The target was a DUF3887 domain-containing protein from Sphingomonadales.

Target sequence: MKLFRAILYIISLAVATPSLAQATPETLANDVLVAYQKGNVDEFSKLVTASPLLDKTATLKAQIKTNIQTLLDIYGPVEGWELVRAKSASDRYVENSYLIFQNEYATRLKLSFYKRSSGWIIASFKIDDSISELLEEAD

Starting nanobody, numbered sequentially: QLQLVESGGGLVQAGGSMRLSCAASGSIIGKLMGWHRQAPGKQRELVAAIMVDRTSYDDSVKGRFTISRDNTKNTVYLQMNSLKVEDTAVYYCARLWVNGDPGVEYWGQGTQVTVSS

A model of the two together, with the target as the first chain:
Amino acid sequence: MKLFRAILYIISLAVATPSLAQATPETLANDVLVAYQKGNVDEFSKLVTASPLLDKTATLKAQIKTNIQTLLDIYGPVEGWELVRAKSASDRYVENSYLIFQNEYATRLKLSFYKRSSGWIIASFKIDDSISELLEEAD
Amino acid sequence: QLQLVESGGGLVQAGGSMRLSCAASGSIIGKLMGWHRQAPGKQRELVAAIMVDRTSYDDSVKGRFTISRDNTKNTVYLQMNSLKVEDTAVYYCARLWVNGDPGVEYWGQGTQVTVSS
Repeated sequence: MKLFRAILYIISLAVATPSLAQATPETLANDVLVAYQKGNVDEFSKLVTASPLLDKTATLKAQIKTNIQTLLDIYGPVEGWELVRAKSASDRYVENSYLIFQNEYATRLKLSFYKRSSGWIIASFKIDDSISELLEEAD
Repeated sequence: QLQLVESGGGLVQAGGSMRLSCAASGSIIGKLMGWHRQAPGKQRELVAAIMVDRTSYDDSVKGRFTISRDNTKNTVYLQMNSLKVEDTAVYYCARLWVNGDPGVEYWGQGTQVTVSS
């Protein structure tokens, strides 16, 4: 069995044009990163707490919004980002690490994704200043 | 891994002042440092943050609290003035992060601040 041929055909089979785009780790991450770039803390909080696995209290959502606004205030406007690492525990669990370039310095976003029968969800997120840990995670 | 230890808490009268210290095991240059607090029965909240010369404060402490740092001592400070009873909490120093899971493995023991009327 040649998994690398299946990977190439998965890209080709994604051309099987559903009328609605299916959420993938890549599209979910892009939505989160775009919300952060726009300073849309409401949308950011909505996206990262959409998972039924997370506590969705109004208090927690408000804390996420406040702390994300603090990161935007301290680090400045987002100038871009780069996927630095993607690790798979299986075809149903993926963790991506992003380096986010902001005006004053960079931040790190970690997103974990789980594939439910209904589709991919964000299982967890973390954004912080742990840039050096990206280098240590290079194993 | 940067180790952080809080100190300087205690009992103080309302209207008084207190200075908290956060000693780091290594350089804090370029790192985003935050002071957080957790009052009884409440969730932990960010109070102030500092990176290089940029700071941010929660509205409830603006004008009363000042976050600062001394890079030669690898120490972050929280100067608390005009203290109120509602400032009573355990105060934690940590690098700032945001997630949806407030796991406790990222927090030290903190330092208790008690403001009496």

All structures and changes in binding described here were computed, and none was measured.

## Variant 1: positions 54 and 97

The binder mutations R54→S + W97→H greatly reduced predicted binding. In the starting design, R54 of CDR2 formed a salt bridge with target E104 and hydrogen bonds to the backbone of target D73 and I74, while W97 of CDR3 lay against target K126 and D128. Serine has neither the reach nor the charge of arginine, but the variant could not be placed reliably on the target, and neither mutation could be blamed individually. The starting nanobody remained the working design.

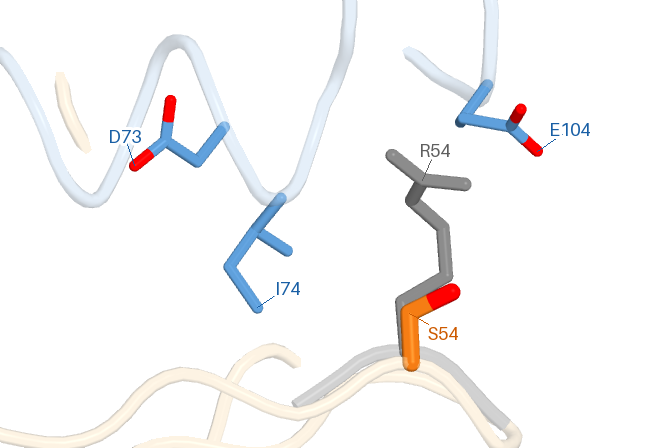
R54→S near target D73, I74 and E104, with the variant laid onto the earlier pose, the old side chain gray, the new one orange and target residues blue. Dashes in these pictures mark polar contacts in a single prediction; the description keeps to bonds found in a majority of the models.

## Variant 2: position 96

Predicted binding improved with L96→F in CDR3. Leucine had touched only T70 on a target helix, whereas phenylalanine also reached its neighbors N67 and L71. The broad aromatic ring probably covered this surface more fully, and the mutation was kept.

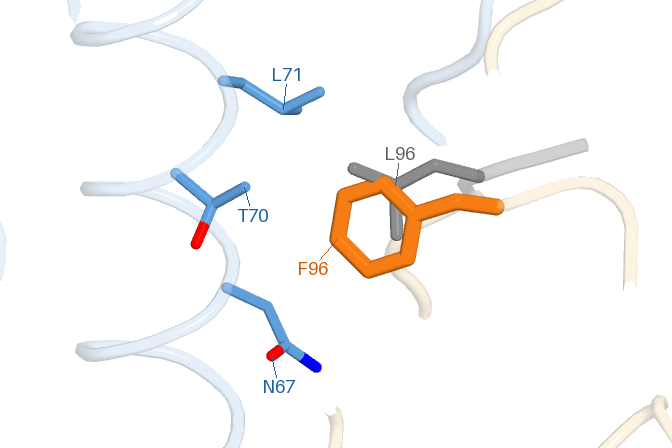
L96→F beside target N67, T70 and L71.

## Variant 3: positions 55 and 95

T55→A + R95→Q sharply reduced predicted binding and was discarded. T55 in CDR2 had only grazed target I74, but R95 in CDR3 had formed a salt bridge with target D129, which neutral glutamine cannot do. Losing that charge pair was a plausible cause, although it was not tested alone and no dependable model of the complex emerged.

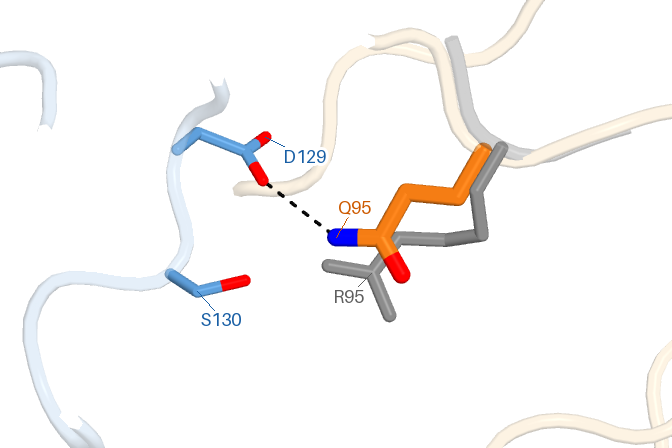
R95→Q near target D129 and S130.

## Variant 4: position 104

V104→D improved predicted binding and entered the working design. It replaced a hydrophobic CDR3 side chain with a negatively charged one. Neither residue made a lasting contact with the target, so the contacts did not explain the gain.

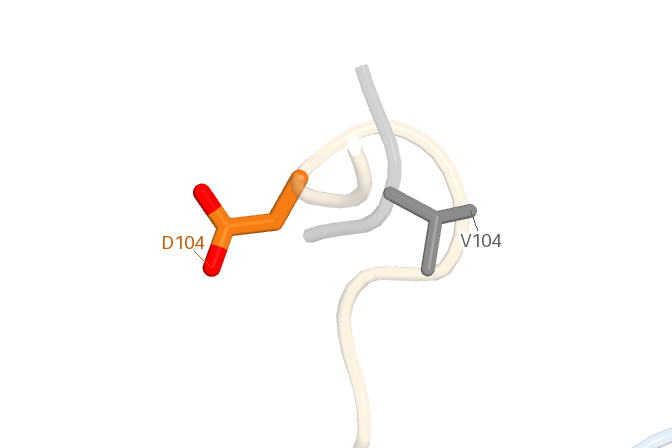
V104→D, with the old binder laid onto the new pose and no target residue near enough to draw.

## Variant 5: position 97

With W97→L, predicted binding improved. Leucine rested against K126 and D128 on a target strand, just as tryptophan had. The large indole ring was apparently unnecessary, though the shared contacts did not reveal why leucine did better. L97 was carried forward.

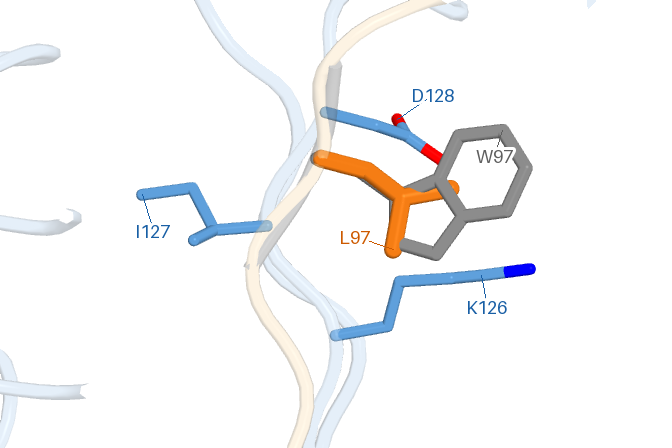
W97→L alongside target K126, I127 and D128.

## Variant 6: positions 31 and 98

K31→H + V98→M brought a large reduction in predicted binding and was not kept. K31 in CDR1 had merely brushed target D129. V98 in CDR3 had nestled among target N67, I68, L71, F125 and I127, with a hydrogen bond joining its backbone to that of I127. The longer methionine may have crowded this mostly hydrophobic site between helix and strand, but with two mutations and no reliable pose, the cause remained uncertain.

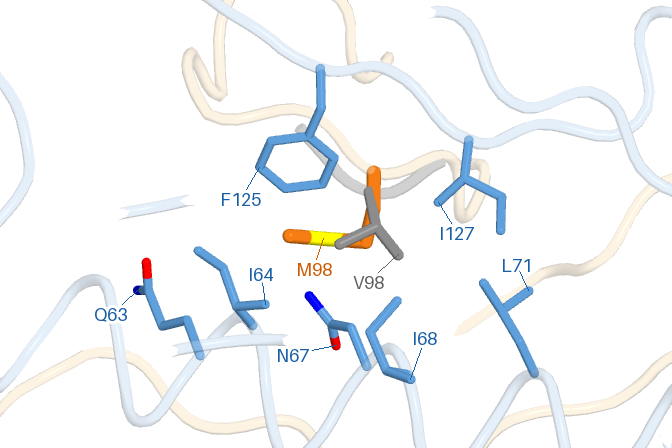
V98→M among target I64, N67, I68, L71, F125 and I127.

## Variant 7: positions 100 and 105

The CDR3 pair G100→N + E105→Y improved predicted binding, and both were retained. Glycine had made only glancing contact with target L54, L60 and F125. Asparagine lay against target S124 and F125 and hydrogen-bonded to the backbone of target V48 and F125. Elsewhere, binder V98 gained contact with target I64, and binder D104 with target K126. Binder position 105 had no steady partner before or after, so the new amide was the likelier contributor, although its effect was not isolated.

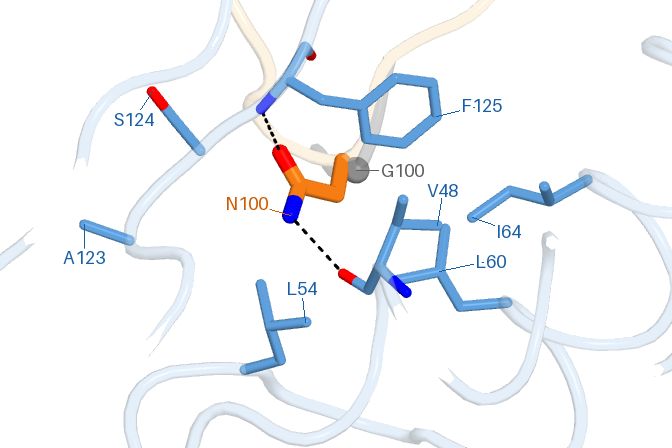
G100→N with nearby target residues, including V48, S124 and F125.

## Variant 8: positions 32 and 100

Predicted binding was much reduced by L32→V + N100→P, and the working design stood. In CDR1, the shorter valine kept contact with target Y75 and the backbone hydrogen bond to target D129, but no longer packed against I74 or D129. Proline touched target L54, L60 and F125 without making asparagine's hydrogen bonds. Binder V98 and D104 lost their recently gained contacts, and new ones from binder S56 to target T70 and D73 evidently did not compensate.

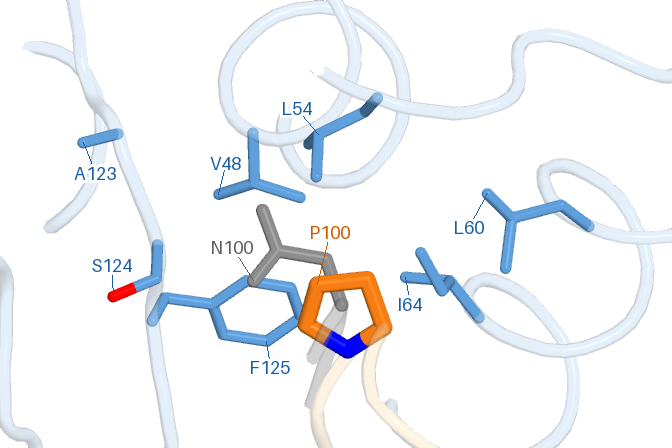
N100→P in the double mutant, near target V48, L54, L60 and F125.

## Variant 9: position 100

N100→P alone reduced predicted binding and was set aside. Proline, which cannot donate a hydrogen bond, again exchanged the bonds to target V48 and F125 for nonpolar contacts, and binder D104 parted from target K126. The polar bonds thus appeared to be worth more than the packing. The loss was milder than in variant 8, suggesting that L32→V had carried its own cost there.

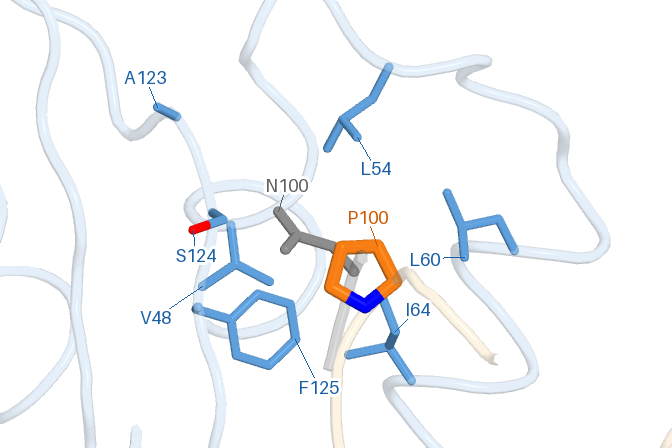
N100→P alone, near target V48, L54, L60 and F125.

## Variant 10: positions 96 and 99

F96→E + N99→W strongly reduced predicted binding, gave no trustworthy pose and was dropped. Glutamate put a charge in place of the ring that had covered target N67, T70 and L71. Tryptophan added considerable bulk where CDR3 residue N99 had met target K126. Either change could have disrupted the fit.

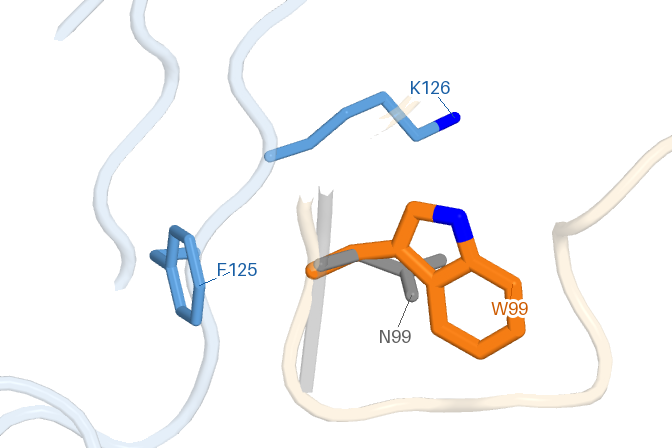
N99→W beside target F125 and K126.

## Variant 11: positions 98 and 100

Under V98→A + N100→P, predicted binding was greatly reduced, and the pair was rejected. Valine had touched target I64, N67, I68, L71 and F125; alanine kept only L71, along with the backbone hydrogen bond to target I127. Proline touched only target F125. Because the loss exceeded that from N100→P alone, trimming residue 98 probably added a cost when the hydrogen bonds of N100 were also absent.

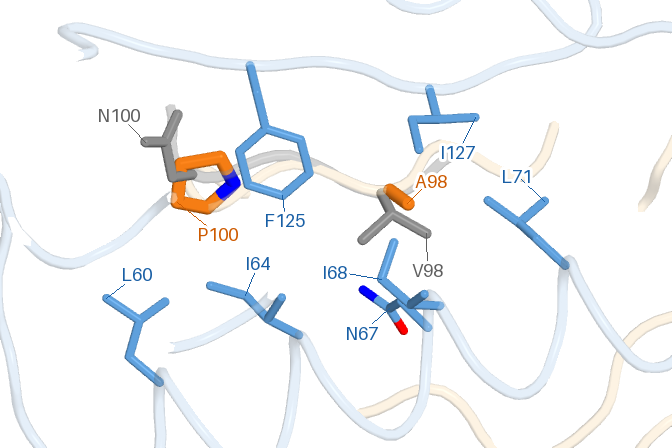
V98→A + N100→P amid target residues including I64, L71, F125 and I127.

## Variant 12: position 96

The reversion F96→L reduced predicted binding by a wide margin. Leucine held on to target T70 but lost N67 and L71, and neighboring binder L97 lost contact with target K126 and D128. The ring may therefore have both covered the helix and helped seat the adjoining loop. F96 stayed.

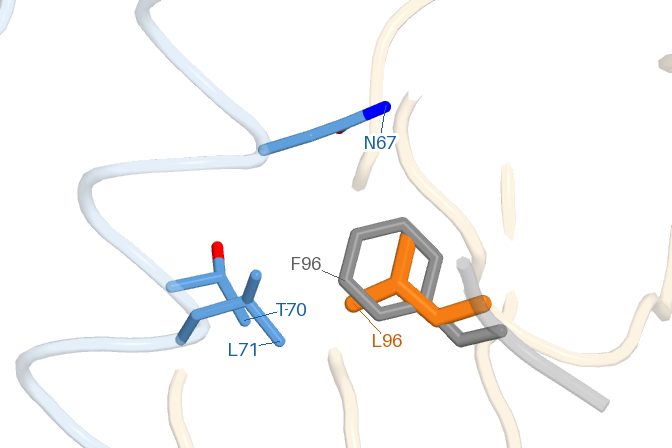
F96→L beside target N67, T70 and L71.

## Variant 13: position 54

R54→N left predicted binding essentially unchanged. Asparagine still lay against target I74 and hydrogen-bonded to its backbone, but gave up the bond to target D73 and the salt bridge with target E104. That salt bridge seemed dispensable, making lost charge alone a doubtful explanation for variant 1. The working design kept R54.

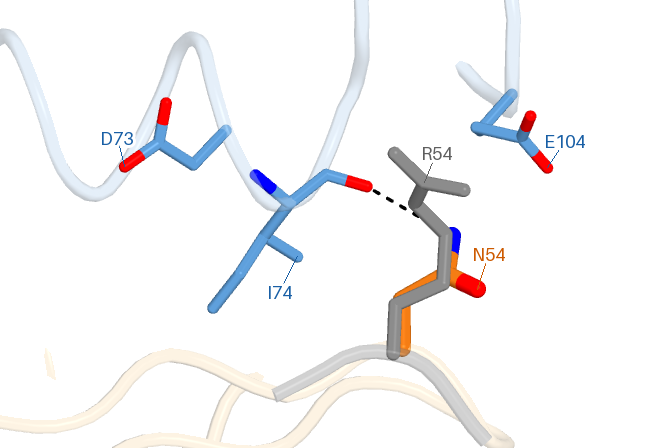
R54→N near target D73, I74 and E104.

## Variant 14: position 97

Predicted binding was about the same after L97→Y. Tyrosine met target K126 and D128 as leucine had, suggesting room for either an aliphatic side chain or a single ring. Binder L32 lost contact with target Y75, and binder D104 with target K126, at no evident net cost. L97 was retained.

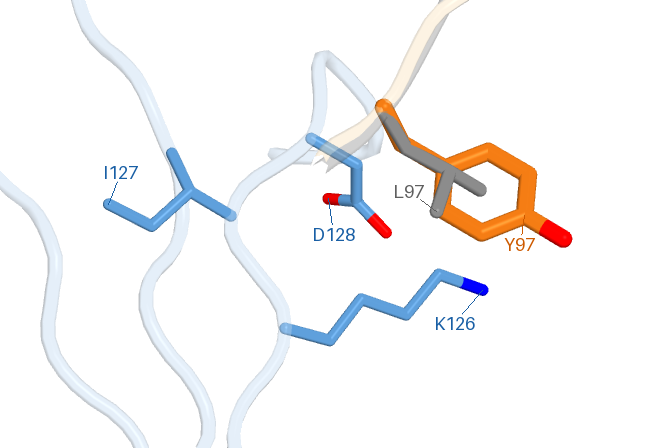
L97→Y alongside target K126, I127 and D128.

## Variant 15: positions 98 and 99

V98→A + N99→T improved predicted binding, and both were adopted. Alanine gave up target I64, I68 and L71 but kept N67, F125 and the backbone bond to I127. Threonine preserved the contact with target K126 and added a hydrogen bond to the backbone of target F125. With binder N100 present, unlike in variant 11, firmer bonding along the strand may have outweighed the lost packing, though neither mutation could be credited alone.

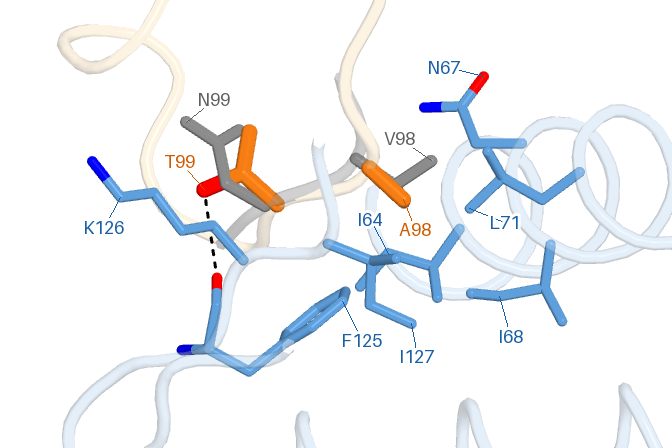
V98→A + N99→T with target residues including N67, F125, K126 and I127.

## The resulting design and the target's preferences

Variant 15 was the best design overall, with a confidently modelled interface and greatly improved predicted binding relative to the start. It carried L96→F + W97→L + V98→A + N99→T + G100→N + V104→D + E105→Y, all in CDR3.

Final sequence: QLQLVESGGGLVQAGGSMRLSCAASGSIIGKLMGWHRQAPGKQRELVAAIMVDRTSYDDSVKGRFTISRDNTKNTVYLQMNSLKVEDTAVYYCARFLATNDPGDYYWGQGTQVTVSS

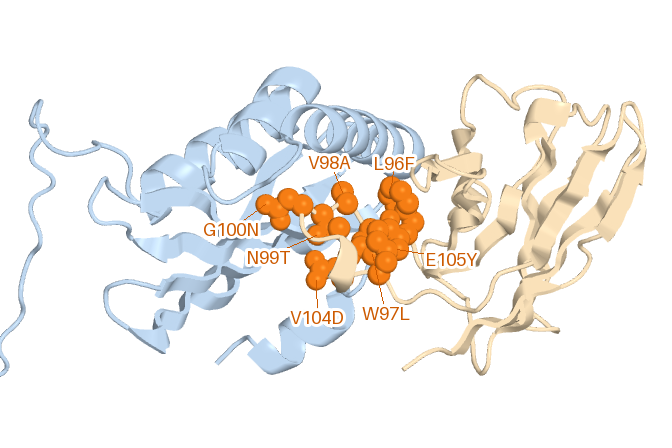
The final complex, with the target pale blue, the binder pale orange and side chains that differ from the start as orange spheres.

The predictions favored a CDR3 that covered the target helix at N67 to L71 while hydrogen-bonding to the strand backbone at F125 and I127. On the binder, that meant phenylalanine at 96, leucine or tyrosine at 97, a compact residue at 98 and small hydrogen-bond donors at 99 and 100, with A98, T99 and N100 the best combination tried. Aspartate at 104 was also favored, for reasons the contacts left open.

Around this core, hydrophobic binder residues L32 and M51 covered the target patch at I74 and Y75, binder R95 paired with target D129, and binder position 54 accepted either arginine or asparagine, both bonding to the backbone of target I74. The predictions argued directly against leucine at 96 and proline at 100. Less certainly, since these came in pairs, they disfavored shortening residue 32, neutralizing 95, placing a negative charge at 96 and adding bulk at 98 or 99.